User: The target is a hemerythrin domain-containing protein from Alphaproteobacteria.

Target sequence: MRQTVTIIRTEHRRLAAIINCFIGVLGDVEAQKNEPDFELLELIHDYFRSFLYKFHHPKEDQHLFPALLKVCPELSETIEKLEAEHEKGLVYLENLETSFMAFKENPASGLAAYIDAARTYRDFEWQHMGLEEKEILPVAEEKLPEETWIALDAIFTDHDDPVFGDRPTKKFETLLSKIVNTAPAPHGLAGK

Starting minibinder sequence: MKNYDYDKVLESYFPLLSAILLLEMLEEAEDEEDKKKVKKLYDKAAEQAKDGIEYLKEQGLYDAFMENSVLAMAEFMQQRDKARQ

This is the structural model for those sequences.
């Protein structure tokens, strides 16, 4: 498996874990099993905005998809859909962030809309990742030439970044670990 | 395609996903202090995942989820949504 493909699949698994944690902790709030942990929810929202939309998606849009279109123009419709989903996902995320603010202001009245927005966002992101995993990554692995992989691997590997600072992958691993350590079992690893 | 208890498949998968990620972080860790932290977290996740792993194996799903957990989960969520319509 190419290093770039390994990195993207790892990033998808990390996003999936945070989405699962998010939906689980909200489910416990809905069931009145726990009070909302707003600090935890802030960390999760930070992960969605900073990791997914500021770091993960731009690498795909700016580098992977253009490279794949050069050798596989038959994927143009699927890639256009995925690029449109990156834009649509920002709308879902804005709605989620707006409902989170309303939930913080009035927890009793805001919870239902927040959970609906969270479930809508979950369903969207899982479908989106599933489409990339099914339709893009296998074709890229089969069709991209070696010289293209050398260029992509240089872009996707962790390095000093003028925007995100030193080792941005390590920074996002730290945020992920903090979320998992803060979230209560079974959604994370914090004690009961 | 088999007729699964979709909610139980999803519930069984979630603790396994945490264990998979922590095992990957453990294998990538180079610093001994980081290894100790990640190992402690991994041991907790693996313990929480035991019942889910057994259930996924009984359903014949474990190998598919270990091959590509994100795709497998996306497909099960689609099937669950169709079943609810």
């Amino acid at each position: 498996m190419r290093q770039t493909v390994t990195i993207i699949r790892t990033e998808h698994r990390r996003l999936a874990a945070i989405i699962n944690c998010f939906i689980g902790v909200l489910g416990d709030v809905e069931a009145q099993k726990n009070e909302p942990d707003f600090e935890l929810l802030e960390l999760i929202h930070d992960y969605f905005r900073s990791f997914l939309y500021k770091f993960h998606h731009p690498k795909e849009d700016q580098h992977l998809f253009p490279a794949l279109l050069k050798v596989c123009p038959e994927l143009s419709e699927t890639i256009e859909k995925l690029e449109a989903e990156h834009e649509k996902g920002l709308v879902y995320l804005e709605n989620l962030e707006t409902s989170f603010m309303a939930f913080k202001e009035n927890p009793a009245s805001g919870l239902a809309a927040y959970i609906d927005a969270a479930r809508t966002y979950r369903d969207f992101e899982w479908q989106h990742m599933g489409l990339e995993e099914k339709e893009i990554l296998p074709v890229a692995e089969e069709k991209l030439p070696e010289e293209t992989w050398i260029a992509l691997d240089a872009i996707f590997t962790d390095h000093d970044d003028p925007v995100f600072g030193d080792r941005p992958t390590k920074k996002f691993e730290t945020l992920l670990s903090k979320i998992v350590n803060t979230a209560p079992a079974p959604h994370g690893l914090a004690g009961k | 395609m088999k007729n699964y208890d979709y909610d139980k498949v999803l519930e069984s998968y979630f603790p396994l996903l945490s264990a998979i990620l922590l095992l990957e972080m453990l294998e990538e860790a180079e610093d001994e202090e980081d290894k100790k932290k990640v190992k402690k977290l991994y041991d907790k996740a693996a313990e929480q995942a035991k019942d889910g792993i057994e259930y996924l194996k009984e359903q014949g799903l474990y190998d598919a989820f270990m091959e590509n957990s994100v795709l497998a989960m996306a497909e099960f969520m689609q099937q669950r949504d169709k079943a609810r319509q």

All structures and effects on binding here are computed predictions, not measurements.

In the first trial, does L41V make a better binder than the starting baseline?

Advisor: No, the two are predicted to be on par, so L41 stays. On binder helix 2, leucine rests against target N181 and L189, while the shorter valine keeps only L189. Binder K44 also loses its hydrogen bond to the target's L189 backbone. Neither lost contact seems essential.

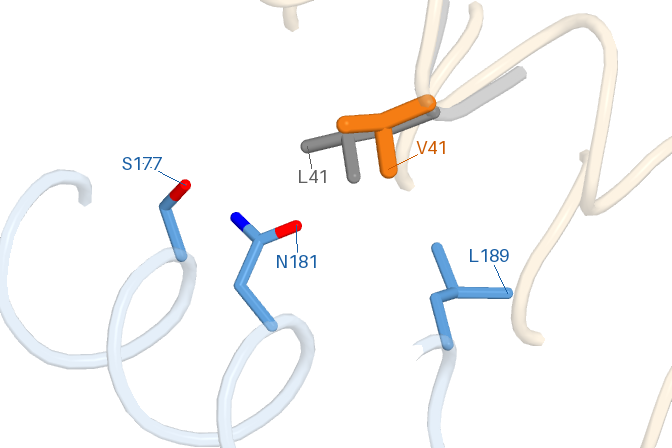
L41V beside target S177, N181 and L189, with the old side chain gray, the new one orange and target residues blue. Only one of the repeated predictions is pictured each time, with dashes for its possible hydrogen bonds; the discussion ignores those that don't recur across predictions.

User: Would you expect L22F to destabilise the complex?

Advisor: No, the complex is predicted to be stabilised, and L22F joins the baseline. On helix 1, leucine only grazes target L189, whereas phenylalanine packs against both V180 and L189. The larger ring probably covers this hydrophobic patch better. Binder Y13 also gains contact with target W126.

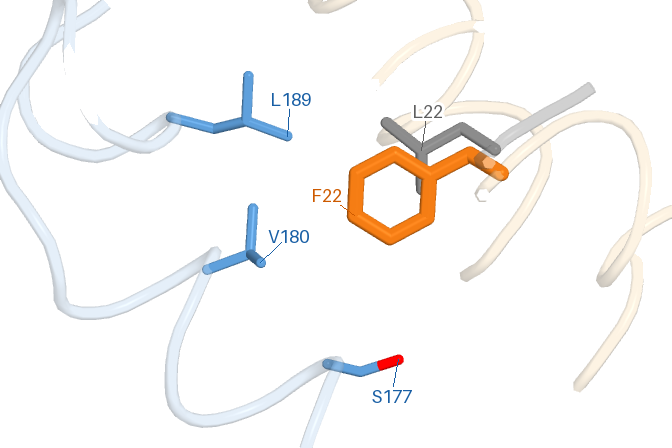
L22F with target S177, V180 and L189.

User: How would L17K change the interaction?

Advisor: It is predicted to weaken it greatly, so L17 stays. This helix 1 leucine lies against target R13, A16 and A17. Lysine loses the A16 contact and brings a positive charge close to R13. Repulsion and the cost of burying a charge are the likely causes.

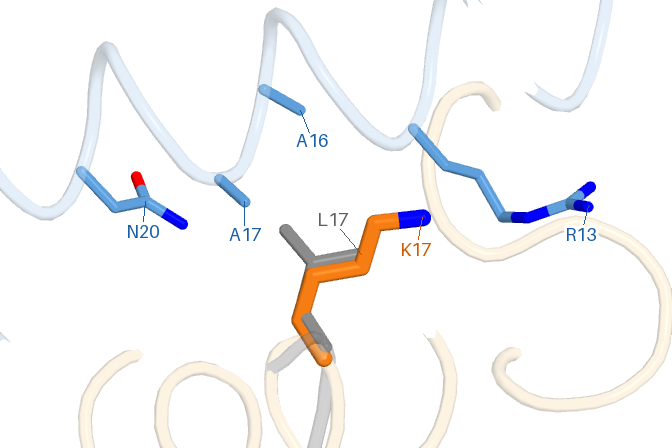
L17K with target R13, A16, A17 and N20.

User: Is the binder worse than the baseline after Q48L?

Advisor: Yes, it is expected to bind worse, and Q48 is kept. From helix 2, glutamine brushes target loop residues A185, P186, G188, L189 and K192, while leucine skims only G188 and L189. Binder L71 also loses target G130. Leucine may reach too little of the loop, though such faint contacts explain little.

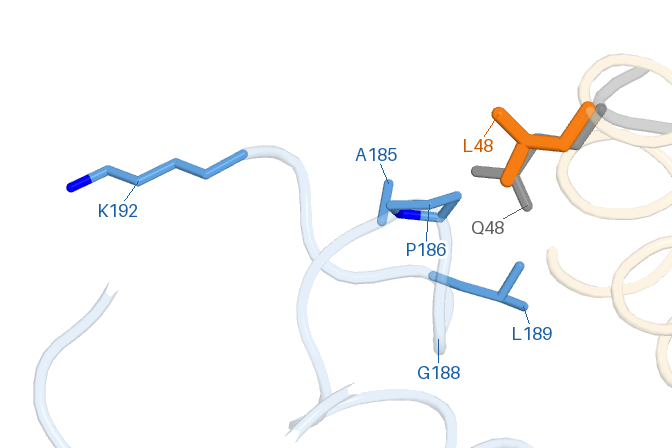
Q48L with target A185, P186, G188, L189 and K192.

User: What's the likely effect of E30D/A74Y?

Advisor: No real change in binding is predicted, so neither mutation is kept. In a binder loop, the shorter D30 loses the salt bridge to target R167. On helix 4, Y74 packs against target Q127 and G130, replacing a backbone hydrogen bond to Q127. The effects could cancel, or both could be small.

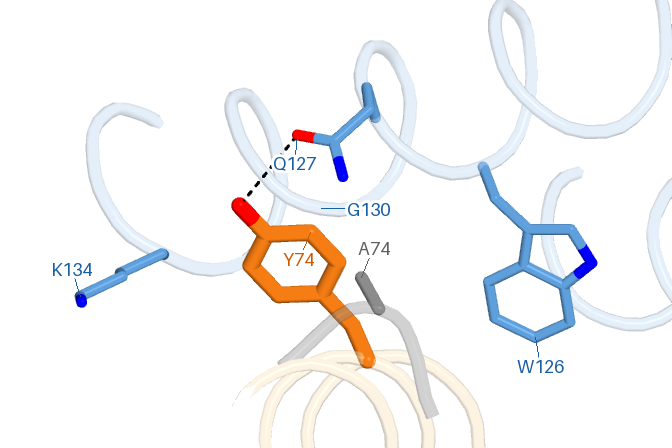
A74Y with target W126, Q127, G130 and K134.

User: Would Q78Y make it bind any differently from the baseline?

Advisor: No, modelled binding is essentially the same, and Q78 stays. This helix 4 glutamine touches and hydrogen-bonds to target Q127, while tyrosine finds no lasting contact. Meanwhile, binder K44 gains a hydrogen bond to the target's L189 backbone. The Q127 contact appears dispensable or easily offset.

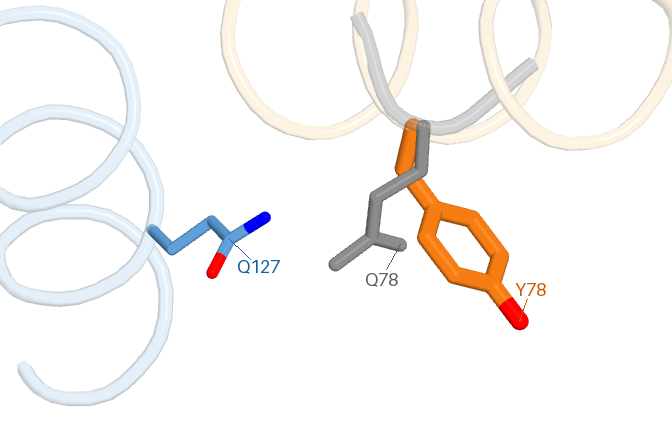
Q78Y with target Q127.

User: Is the S69P/M73Q version a better binder than the baseline?

Advisor: Yes, it is predicted to be better, and both helix 4 mutations carry forward. Serine only grazes target R13 and W126, whereas proline sits against R13 and may steady the start of the helix. Q73 keeps methionine's contact with target W126 and adds a hydrogen bond to target N20. Elsewhere, binder Q48 gains a hydrogen bond to the target's G188 backbone. The trial cannot assign credit to either mutation alone.

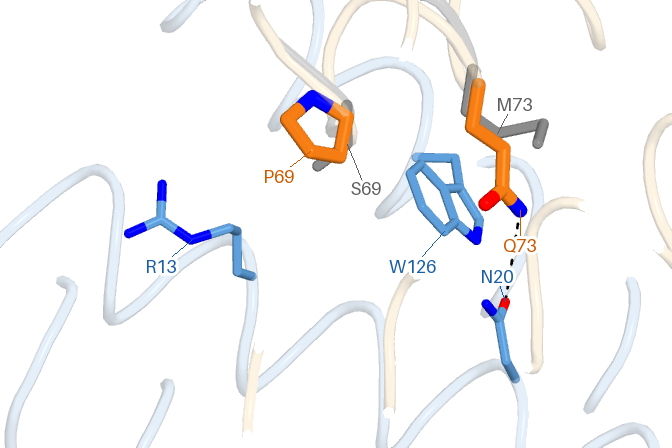
S69P/M73Q with target R13, N20 and W126.

User: Would you expect Q73N to destabilise the complex?

Advisor: Yes, the prediction is a less stable complex, so Q73 stays. Asparagine still touches target W126 but loses the hydrogen bond to N20, probably because its amide sits on a chain one carbon shorter. Binder Q48 also loses its bond to target G188.

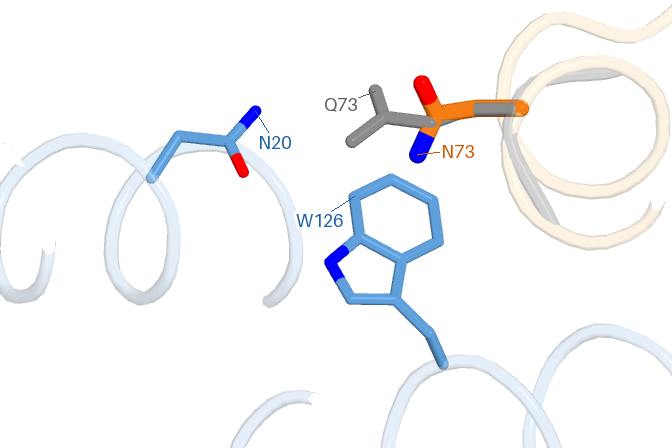
Q73N with target N20 and W126.

User: How would M25L change the interaction?

Advisor: It is expected to weaken it, so M25 remains. On helix 1, methionine lightly touches target R14, E173, L176 and S177, while leucine holds no consistent contact. Salt bridges from binder E28 to target R14 and binder D34 to target K170 also vanish, as does E28's unfavorable approach to target E173. Branched leucine may shift how this region sits.

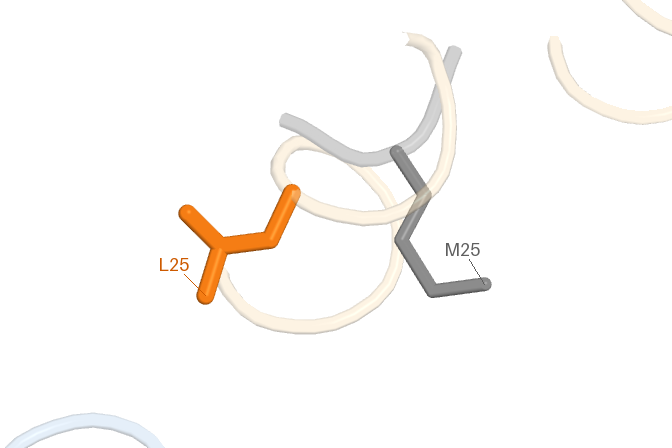
M25L, with the old binder overlaid on the new pose and no target residue near enough to draw.

User: Is the binder worse than the baseline after K44I?

Advisor: Yes, its computed binding is worse, and K44 is retained. This helix 2 lysine lies against target L189, a contact isoleucine fails to keep. The binder also loses the contacts from L17, D34 and Q48 to target R13, K170 and G188, respectively. Lysine's long, flexible chain may matter more here than added hydrophobicity.

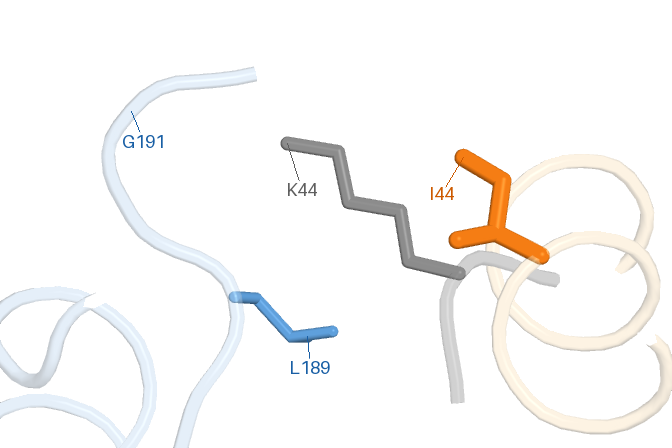
K44I with target L189 and G191.

User: What's the likely effect of Q73E?

Advisor: A loss in binding is predicted, so the baseline keeps Q73. Glutamate preserves the packing against target W126 but not the hydrogen bond to N20. It matches glutamine's length, yet is charged and lacks the amide donor. Together with Q73N, this suggests that the bond needs both reach and a neutral amide.

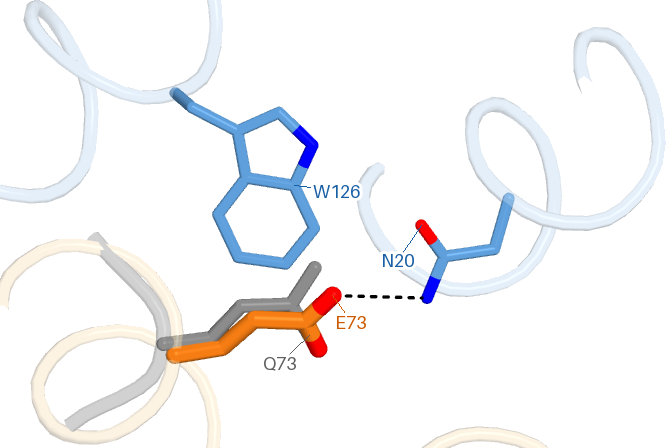
Q73E with target N20 and W126.

User: Would S18I make it bind any differently from the baseline?

Advisor: Yes, it is predicted to bind more strongly, and S18I is adopted. On helix 1, serine has no stable target contact, while isoleucine just reaches target V180, H187, G188 and L189. Binder L21 gains packing against target R13 and A17, though binder A74 loses target W126. The added nonpolar bulk may fill a gap and help seat the helix.

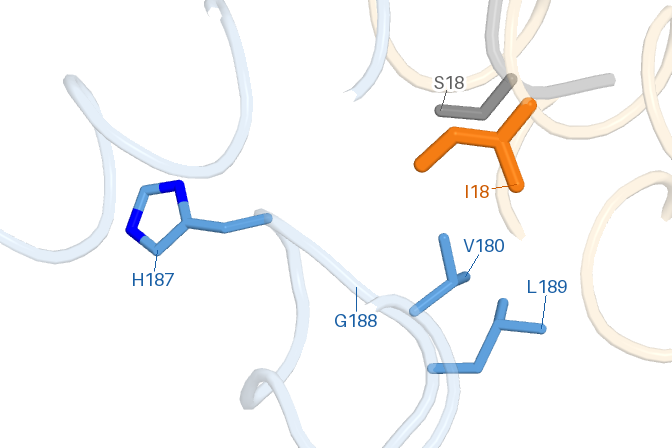
S18I with target V180, H187, G188 and L189.

User: Does Q48F make a better binder than the baseline?

Advisor: No, the predictions put them level, so Q48 stays. Glutamine now hydrogen-bonds to the target backbone at P186 and G188. Phenylalanine instead lies against target A185, P186 and K192, while binder K44 loses target L189. The ring's packing plausibly compensates, engaging the loop in a way leucine does not.

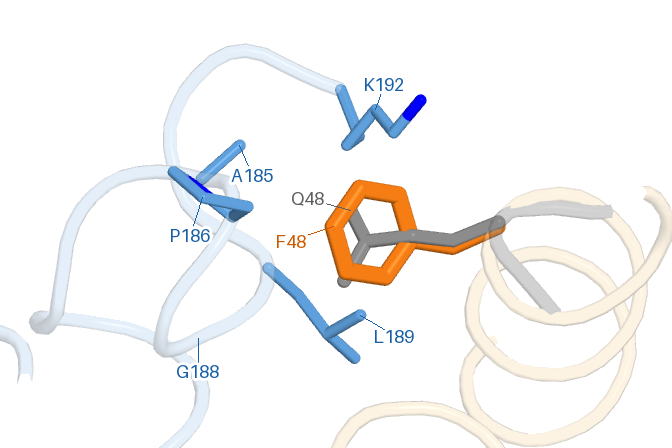
Q48F with target A185, P186, G188, L189 and K192.

User: Would you expect F14H to destabilise the complex?

Advisor: No, the modelled complex is more stable, and F14H enters the baseline. On helix 1, phenylalanine rests only on target N20. Histidine contacts target A17, N20, C21 and H187, and hydrogen-bonds to the H187 backbone. Its smaller, polar ring probably suits this partly polar site. Binder I18 and A74 also settle against target V180 and W126, respectively.

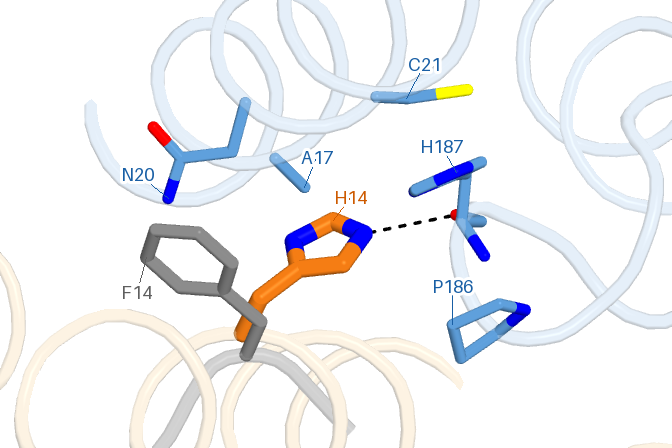
F14H with target A17, N20, C21, P186 and H187.

User: How would L71H change the interaction?

Advisor: It is not expected to change it, so L71 stays. Both side chains lean on target K134 from helix 4, which suggests that this contact tolerates either.

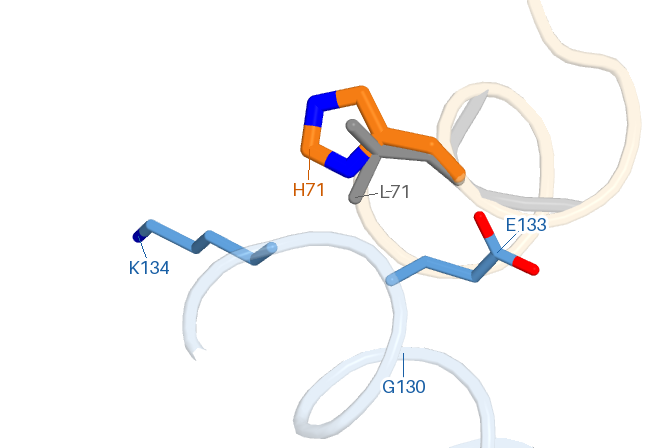
L71H with target G130, E133 and K134.

User: Which design is best overall, and what does this target want from a binder?

Advisor: The best carries F14H/S18I/L22F/S69P/M73Q and is predicted to bind far better than the start, with a confidently modelled interface.

Final sequence: MKNYDYDKVLESYHPLLIAILFLEMLEEAEDEEDKKKVKKLYDKAAEQAKDGIEYLKEQGLYDAFMENPVLAQAEFMQQRDKARQ

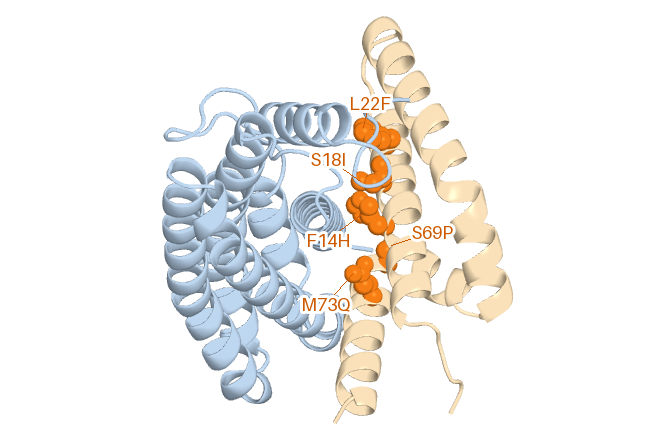
The final complex, with the target pale blue, the binder pale orange and side chains that differ from the start as orange spheres.

On binder helix 1, the predictions favor nonpolar side chains: L17 and L21 against target R13 and A17, I18 and aromatic F22 at the target's V180 and L189 patch, and flexible M25 against target E173 and L176. On helix 4, V70, A74 and M77 cover target W126, and P69 meets target R13, although its benefit is never isolated.

They also favor well-placed polar groups: binder H14 at the target's H187 backbone and binder Q73 at target N20. The target loop around L189 suits a long lysine at binder position 44 and either glutamine or phenylalanine at 48. Acidic binder residues pair with target R13, R14, K134, R167 and K170. Binder positions 41, 71 and 78 tolerate the mutations tried.

Above all, the predictions argue against a positive charge at binder position 17. They also disfavor asparagine or glutamate at 73, leucine at 25 or 48, and isoleucine at 44, so extra hydrophobicity seems useful only where it reaches the target.